# Reworking a nanobody against a Paenibacillus sigma factor, variant by variant

The binder here is a nanobody, and its target is a sigma factor from Paenibacillus, possibly just one domain of it. Sigma factors guide bacterial RNA polymerase to the promoters where transcription starts.

The nanobody covers a mostly helical surface with two characters. One part is greasy: the target's Val6, Phe9, Pro11, Leu14, Ile38, Val39 and Leu42 offer a broad hydrophobic patch, with His46 at one side. The other part is polar and charged, built from Glu31, Asp32, Lys34 and Gln35. The binder's third loop, CDR3, spans both, while CDR1 meets the polar part and CDR2 leans on the greasy one.

Every structure and every binding effect described below is computed; none has been measured.

Target sequence: MITTNVSSFNPDTLNHIFNFILRGVNEEDREDVKQDSIVQILTAIHKGNIKKDISTFSHTVIKRSVVDYYT

Starting nanobody sequence: QVQLVESGGGLVQAGDSLRLSCAASGRTSSIYLMAWFRQAPGKEREFVAAILTRADLTYYADSVRGRFTISKDNAKNTVNLRMNSLKSEDTAIYYCAAARDLLAVFENKPSNYDYWGQGTQVTVSS

Predicted structure:
């Protein structure tokens, strides 16, 4: 079973980034921030906007999502 | 705490169209991904299509791309599967599923989905 575009993406990499960045976020908010981040990452995949290191891009998106959640 | 109820299954001829619906109730605000799976006799449950609840992004198994369309109506908490150009190979029980974690979309395995409907039978005769 294969989904277009997302099948080359390693969810373990995303989990490591989430564990690192969300450590400073209140536990009750972590899931919402995580899911908002994944929406942004999936949107970027759909648009073809990830042409660089996926890990660096994902870090940037997740950090931005933390800031956005609290503003 | 989420209930999913499928409807719209039935017996059709090859080449026909059919529309399935899945109504979600309960604590639906925690659901980020809804999907259809199917299980043919003697086979394992397989992914068909998925849609995000909070974005207009959809995903399809290769075997149905171009023939099936998943859509949602957030006001009614429903997800629909329009199935065109049906083949006998599409005969299966179709299940609605929901996940609290969008990471499910990266693998689309049954074990990654938290809630399941009872299934609706689709039979395509030649």

Residues are numbered sequentially along each chain, not by an antibody scheme. Each variant is compared with the reference, meaning the best design so far, and replaces it only if it is predicted to bind better.

1. True or false: combining p.Tyr32Lys in CDR1, p.Leu52Tyr in CDR2 and p.Asn108Thr in CDR3 would boost the binder's affinity for the target. In the reference, Tyr32 hydrogen-bonds to the target's Asp32 and packs against its Gln35, Leu52 rests on Leu42, and Asn108 has no steady contact. False; predicted affinity drops sharply, and the reference stays. The model finds no dependable placement for this variant, so there are no new contacts to read, and the loss can't be pinned on any one of the three mutations.

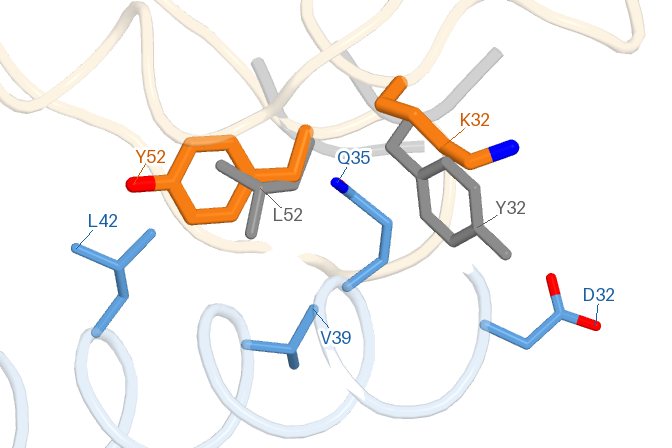
Binder mutations p.Tyr32Lys and p.Leu52Tyr near the target's Asp32, Gln35, Val39 and Leu42, with the old side chains in gray, the new ones in orange and the target's residues in blue. The close-ups each come from a single predicted structure, whose polar contacts are dashed; the discussion ignores those that don't recur across predictions.

2. Is the trio p.Tyr32Phe, p.Leu57Met and p.Leu102Thr expected to increase the affinity of the binder for the target? Tyr32 bonds to the target's Asp32 and touches Gln35. Leu57, in CDR2, packs on Leu42 and His46. Leu102, in CDR3, covers Ile38 and Val39 while its backbone hydrogen-bonds to Gln35. No; a decrease is expected, and the reference is kept. Phe32 still touches Gln35 but loses the bond to Asp32. Met57 swaps His46 for Thr43, and Thr102 gains a side-chain hydrogen bond to Gln35 but lets go of Val39. Binder Tyr59 also picks up Thr4. The lost polar bond and thinner greasy contact may both contribute.

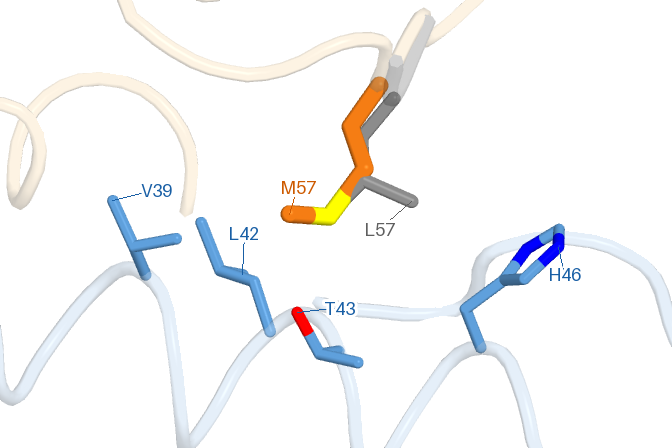
Binder mutation p.Leu57Met beside the target's Val39, Leu42, Thr43 and His46.

3. What happens to predicted binding if we go with p.Tyr59Arg? This CDR2 tyrosine packs on the target's Val6, at the edge of the greasy patch. Binding gets weaker, according to the model, so the reference doesn't change. Arg59 still lies against Val6, so the contacts alone don't explain the loss. A plausible reason is that a charged side chain is a poorer partner for a hydrophobic valine than an aromatic ring is.

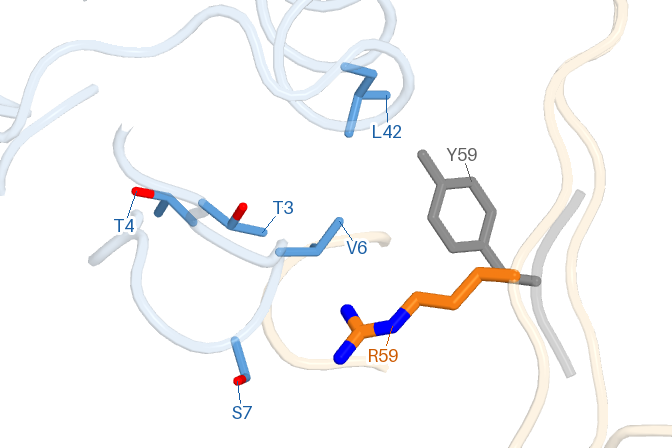
Binder mutation p.Tyr59Arg near the target's Thr3, Thr4, Val6, Ser7 and Leu42.

4. Would p.Glu107Tyr leave the binder binding the target any differently from the reference? Glu107 sits in CDR3 and only grazes the target's Pro11. No, essentially no differently, by prediction; the reference carries on unchanged. Tyr107 makes fuller contact with Pro11, as a larger aromatic side chain can. That extra contact with a single proline apparently adds little.

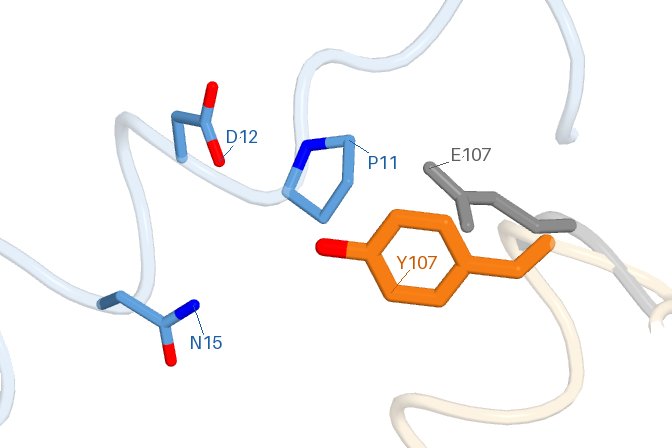
Binder mutation p.Glu107Tyr near the target's Pro11, Asp12 and Asn15.

5. True or false: p.Asp101Gln would boost the binder's affinity for the target. Asp101, in CDR3, forms a salt bridge with the target's Lys34 and a hydrogen bond to Gln35, though it also sits near the like-charged Glu31. False; predicted affinity goes down, and the reference stands. Gln101 hydrogen-bonds to Glu31, Lys34 and Gln35. Elsewhere, binder Arg65 gains contact with Met1, while Leu103 loses Lys34. The likely cost is the salt bridge, which a neutral glutamine can't make, even with more hydrogen bonds on offer.

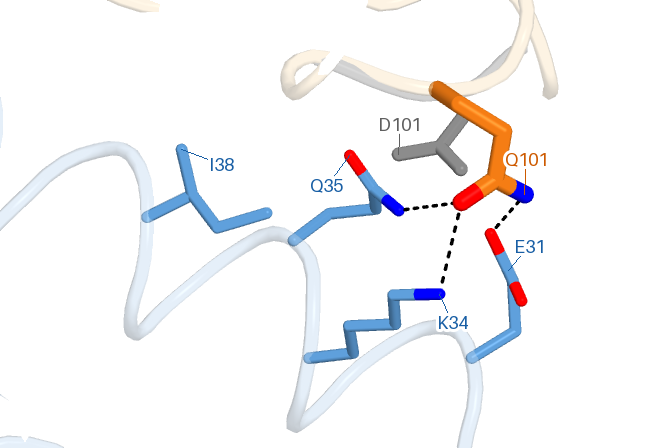
Binder mutation p.Asp101Gln among the target's Glu31, Lys34, Gln35 and Ile38.

6. Is the set p.Val105Leu, p.Phe106Ile, p.Glu107Met and p.Asn108Trp expected to increase the affinity of the binder for the target? All four sit in a row in CDR3. Val105 packs on the target's Leu42, and Phe106 reaches Val6, Phe9, Pro11, Leu14, Ile38 and Leu42. Glu107 just brushes Pro11, and Asn108 has no steady contact. No; a large decrease is expected, and the reference remains. No reliable pose emerges, so the new contacts are unknown. Isoleucine is smaller than phenylalanine and lacks its ring, so it may fill the greasy patch less well, but four mutations changed at once.

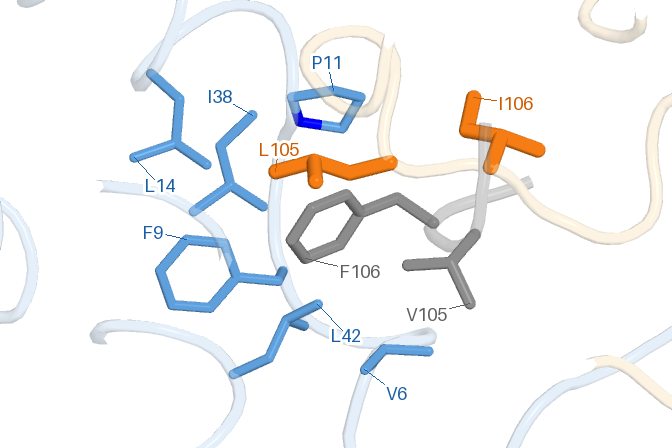
Binder mutations p.Val105Leu and p.Phe106Ile, laid onto the earlier design's pose, near the target's Val6, Phe9, Pro11, Leu14, Ile38 and Leu42.

7. What happens to predicted binding if we go with p.Ala55Pro, p.Leu57Phe and p.Val105Ile together? Ala55 barely meets the target's Val39, Leu57 packs on Leu42 and His46, and Val105 packs on Leu42. It improves, and this variant becomes the new reference. Phe57 keeps both earlier contacts and adds Thr43. Ile105 stays on Leu42, and Pro55 still only skims Val39. The larger aromatic at 57 probably covers more of the surface, though the gain belongs to the trio as tested.

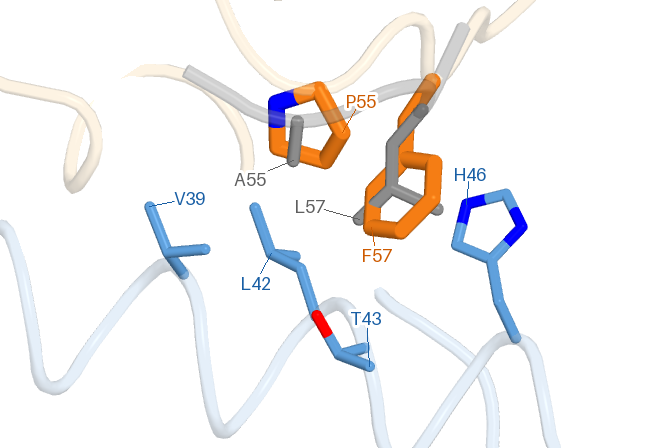
Binder mutations p.Ala55Pro and p.Leu57Phe near the target's Val39, Leu42, Thr43 and His46.

8. Would p.Tyr32Arg leave the binder binding the target any differently from the reference? In the updated reference, Tyr32 packs on the target's Gln35, and its earlier hydrogen bond to Asp32 is no longer seen. Yes, more strongly, the model predicts, and the variant takes over as the reference. Arg32 keeps its contact with Gln35 and forms a salt bridge with Asp32. Opposite charges meeting here likely account for the gain, since this is the only mutation.

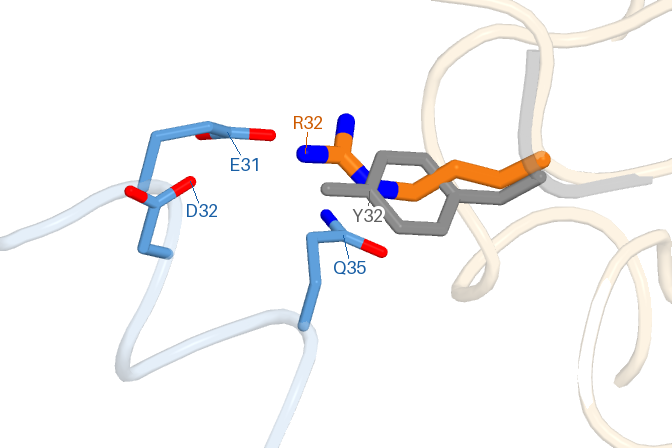
Binder mutation p.Tyr32Arg facing the target's Glu31, Asp32 and Gln35.

9. True or false: p.Glu107Gly would boost the binder's affinity for the target. In the current reference, Glu107 packs on the target's Pro11. False; predicted affinity goes down, and the reference is retained. Gly107 gains a backbone-to-backbone hydrogen bond with Val6 but has no side chain to lay on Pro11, and neighboring Phe106 loses touch with Ile38. Those lost contacts plausibly outweigh the new bond.

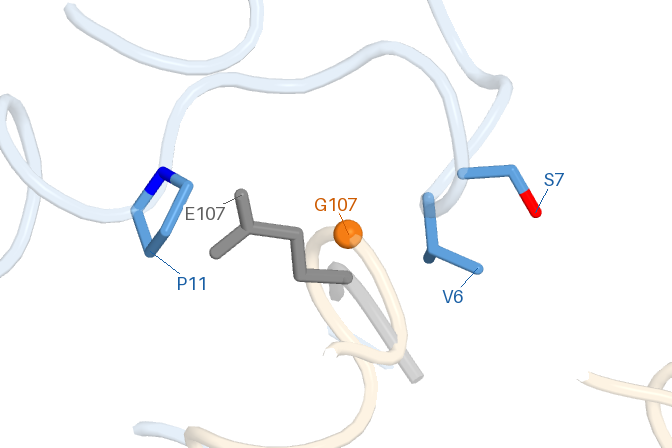
Binder mutation p.Glu107Gly near the target's Val6, Ser7 and Pro11.

10. Is the combination p.Tyr59Asp, p.Leu102Thr and p.Phe106Tyr expected to increase the affinity of the binder for the target? Tyr59 packs on the target's Val6. Leu102 covers Ile38, with its backbone bonded to Gln35. Phe106 now touches Val6, Phe9, Pro11, Leu14, Ile38, Ile41 and Leu42. No; a large decrease is expected, and the reference holds. The variant has no trustworthy modelled pose. Each mutation puts a more polar side chain against a greasy surface, which may be the common problem, but their separate effects are unknown.

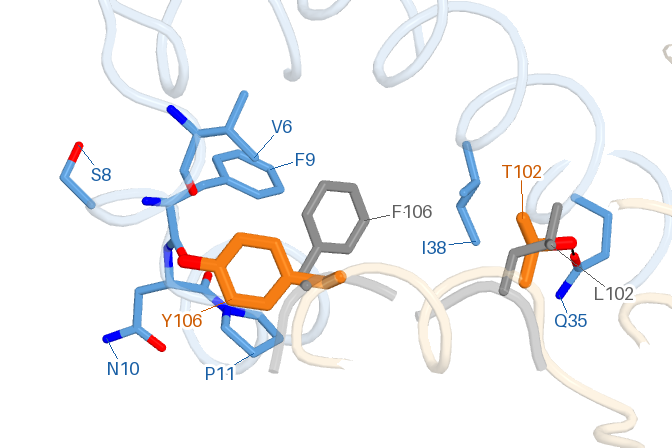
Binder mutations p.Leu102Thr and p.Phe106Tyr near the target's Val6, Ser8, Phe9, Asn10, Pro11, Gln35 and Ile38.

11. What happens to predicted binding if we go with p.Phe57Arg, p.Ile105Val and p.Glu107Asp? Phe57 packs on the target's Leu42, Thr43 and His46, Ile105 on Leu42, and Glu107 on Pro11. Nothing much; it's roughly unchanged, and the reference stays put. Arg57 gives up Leu42 but hydrogen-bonds to Thr43 and still packs on His46. Val105 and Asp107 keep their predecessors' contacts, and binder Leu103 gains Lys34. The new polar bond may offset the greasy contact lost at 57.

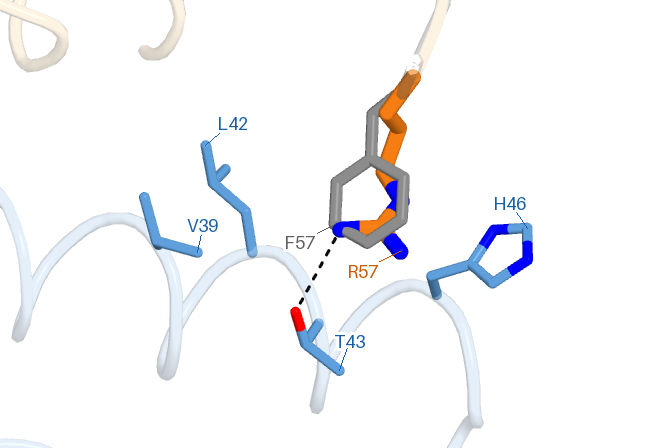
Binder mutation p.Phe57Arg near the target's Val39, Leu42, Thr43 and His46.

12. Would p.Asp101Asn, p.Leu103Tyr, p.Ile105Met and p.Glu107Gln, made together, leave the binder binding the target any differently from the reference? Asp101 holds the target's Lys34 and Gln35, near Glu31. Leu103 packs on Pro11, Leu14 and Ile38, Ile105 on Leu42, and Glu107 on Pro11. Yes, far more weakly, by prediction, so the reference is unchanged. The modelled position can't be trusted. Asn101 has no charge with which to bridge Lys34, a likely handicap, but the other three mutations may matter too.

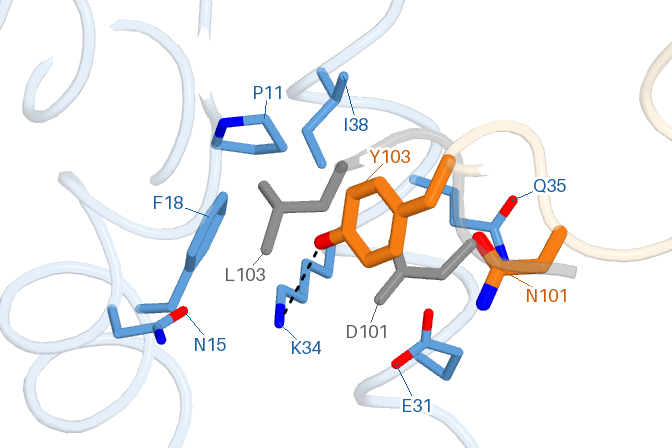
Binder mutations p.Asp101Asn and p.Leu103Tyr near the target's Pro11, Asn15, Phe18, Glu31, Lys34, Gln35 and Ile38.

13. True or false: p.Phe57Leu, p.Arg100Lys and p.Leu103Glu together would boost the binder's affinity for the target. Phe57 packs on the target's Leu42, Thr43 and His46, Arg100 scarcely reaches Gln35, and Leu103 packs on Pro11, Leu14 and Ile38. False; predicted affinity falls a long way, and the reference survives. Leu57 and Lys100 keep the old contacts, and binder Tyr59 gains a hydrogen bond to Leu42's backbone. Glu103 bridges to Lys34, bonds to Gln35 and keeps Ile38, but drops Pro11 and Leu14 and sits near like-charged Glu31. Meanwhile Asp101 loses its own links to Lys34 and Gln35. A charged residue in a greasy spot is the likeliest trouble, though not an isolated one.

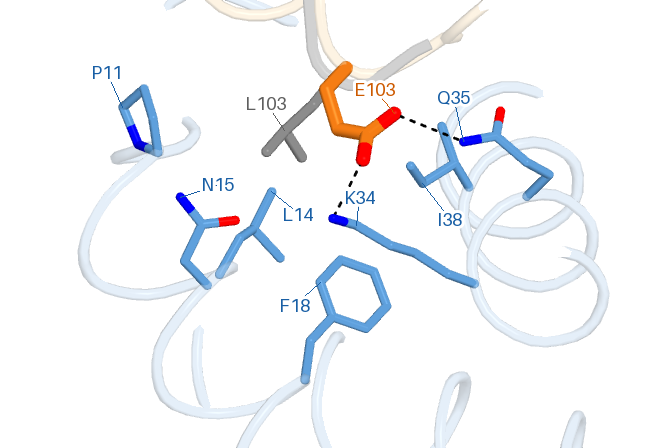
Binder mutation p.Leu103Glu near the target's Pro11, Leu14, Asn15, Phe18, Lys34, Gln35 and Ile38.

14. Is the set p.Tyr59Ala, p.Asp101Gly, p.Leu102Pro and p.Phe106Ile expected to increase the affinity of the binder for the target? Tyr59 packs on the target's Val6, and Asp101 grips Lys34 and Gln35. Leu102 lies on Ile38 with its backbone bonded to Gln35, and Phe106 spans the greasy patch from Val6 to Leu42. No; a large decrease is expected, and the reference endures. With no secure pose, new contacts can't be described. All four side chains become smaller, and Asp101's charge disappears, so lost contact is a reasonable guess.

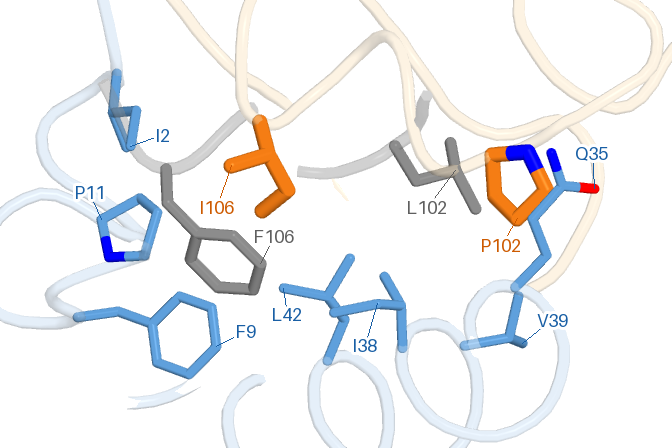
Binder mutations p.Leu102Pro and p.Phe106Ile near the target's Ile2, Phe9, Pro11, Gln35, Ile38, Val39 and Leu42.

15. What happens to predicted binding if we go with p.Arg54Ser, p.Phe57Tyr, p.Asp101Lys and p.Leu102His? Arg54, in CDR2, just grazes the target's Val39, and Phe57 packs on Leu42, Thr43 and His46. Asp101 bridges to Lys34 and bonds to Gln35, while Leu102 covers Ile38 and bonds to Gln35 through its backbone. Binding gets much weaker, and the reference persists. The model settles on no convincing pose. Lys101 would bring a positive charge toward Lys34, where repulsion is likely, but the set doesn't isolate it.

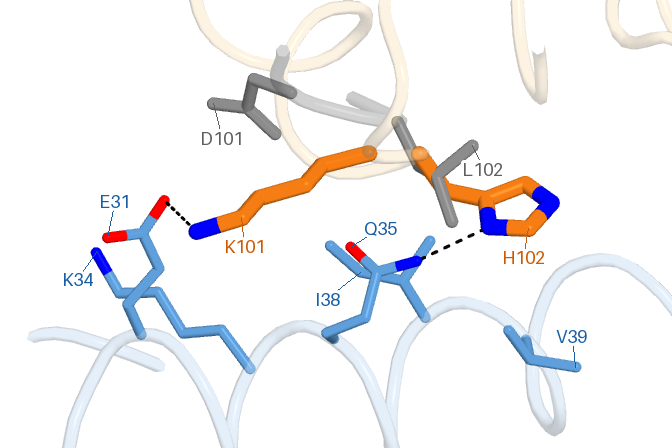
Binder mutations p.Asp101Lys and p.Leu102His near the target's Glu31, Lys34, Gln35, Ile38 and Val39.

16. Would p.Arg54Ile, p.Ala99Gly, p.Leu103Phe and p.Lys109Arg leave the binder binding the target any differently from the reference? Arg54 barely contacts the target's Val39, and Leu103 packs on Pro11, Leu14 and Ile38. Ala99 and Lys109 have no steady contact. Yes, more strongly, the model predicts, and this variant becomes the reference. Phe103 keeps all three contacts and adds Asn15, Phe18 and Lys34, while binder Leu52 loses Leu42. The other three positions show no real change. Phenylalanine's greater size, without added polarity, probably helps here, though the mutations came as a set.

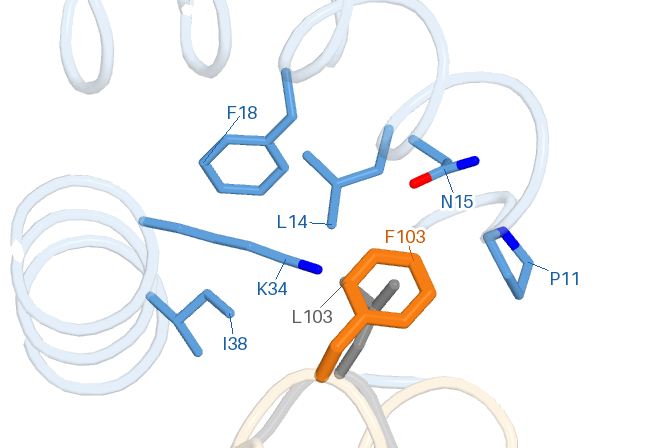
Binder mutation p.Leu103Phe among the target's Pro11, Leu14, Asn15, Phe18, Lys34 and Ile38.

17. True or false: p.Tyr59Trp, p.Asp101Leu, p.Leu102Asn and p.Phe106Ile would boost the binder's affinity for the target. Tyr59 packs on the target's Val6, Asp101 holds Lys34 and Gln35, and Leu102 covers Ile38 with its backbone bonded to Gln35. Phe106 touches Val6, Phe9, Leu14, Ile38, Ile41 and Leu42. False; predicted affinity drops steeply, and the reference keeps its place. No pose is firm enough to interpret. Leu101 can't bridge to Lys34, and Asn102 is polar where the target is greasy; either could hurt, but neither is tested alone.

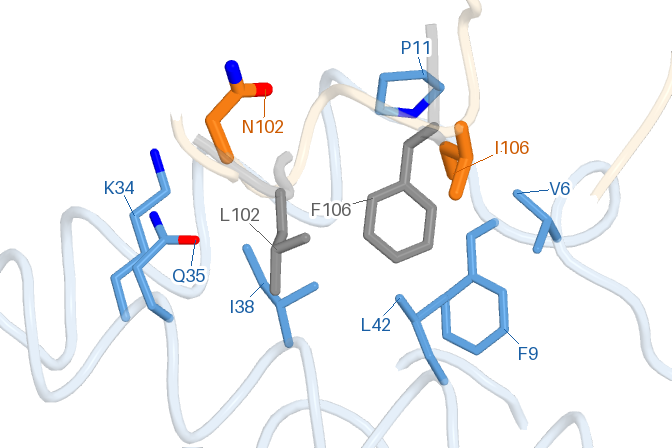
Binder mutations p.Leu102Asn and p.Phe106Ile, laid onto the earlier design's pose, near the target's Val6, Phe9, Pro11, Lys34, Gln35, Ile38 and Leu42.

The best design overall is therefore the one carrying p.Tyr32Arg, p.Arg54Ile, p.Ala55Pro, p.Leu57Phe, p.Ala99Gly, p.Leu103Phe, p.Val105Ile and p.Lys109Arg. It is predicted to bind far better than the starting nanobody, with a confidently modelled interface.

Final nanobody sequence: QVQLVESGGGLVQAGDSLRLSCAASGRTSSIRLMAWFRQAPGKEREFVAAILTIPDFTYYADSVRGRFTISKDNAKNTVNLRMNSLKSEDTAIYYCAAGRDLFAIFENRPSNYDYWGQGTQVTVSS

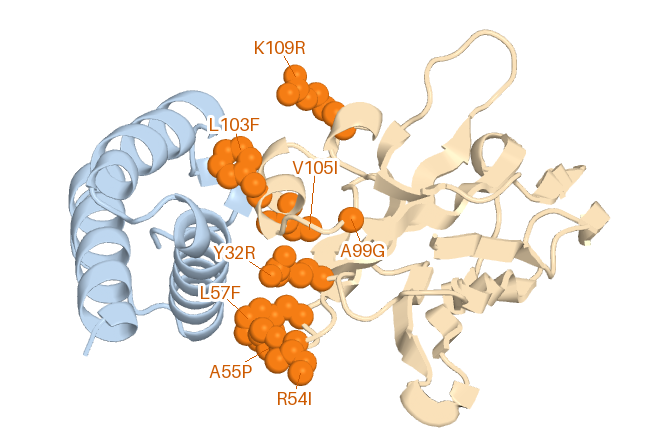
The whole final complex, with the target in pale blue, the binder in pale orange and the side chains that differ from the start shown as orange spheres.

What does this target want from a binder? On its polar side, the predictions favor matched charges. Arginine at binder position 32 suits the target's Asp32, and aspartate at 101 suits Lys34. Replacing Asp101 with glutamine alone weakens predicted binding, and every set that removes this aspartate does badly.

On the greasy side, the predictions favor keeping Phe106, which touches more of the target than most of its neighbors. Sets that change it to isoleucine or tyrosine all fare far worse, though always with other mutations present. Phenylalanine at 103 looks promising for the pocket around Pro11, Leu14 and Phe18; glutamate and tyrosine there appear only in sets that lose. Leu102 is also best left alone, since each set replacing it does worse.

In CDR2, Tyr59 is worth keeping beside Val6: arginine alone weakens predicted binding. Phenylalanine at 57 belongs to an improving set, yet arginine is tolerated there in another. Position 105 needs a modest hydrophobic side chain, valine or isoleucine, against Leu42. Position 107 is forgiving about side-chain type, but glycine is predicted to cost affinity.

The main things to avoid are losing the charge at 101, placing charge or extra polarity against the greasy patch, and trimming the large side chains that fill it.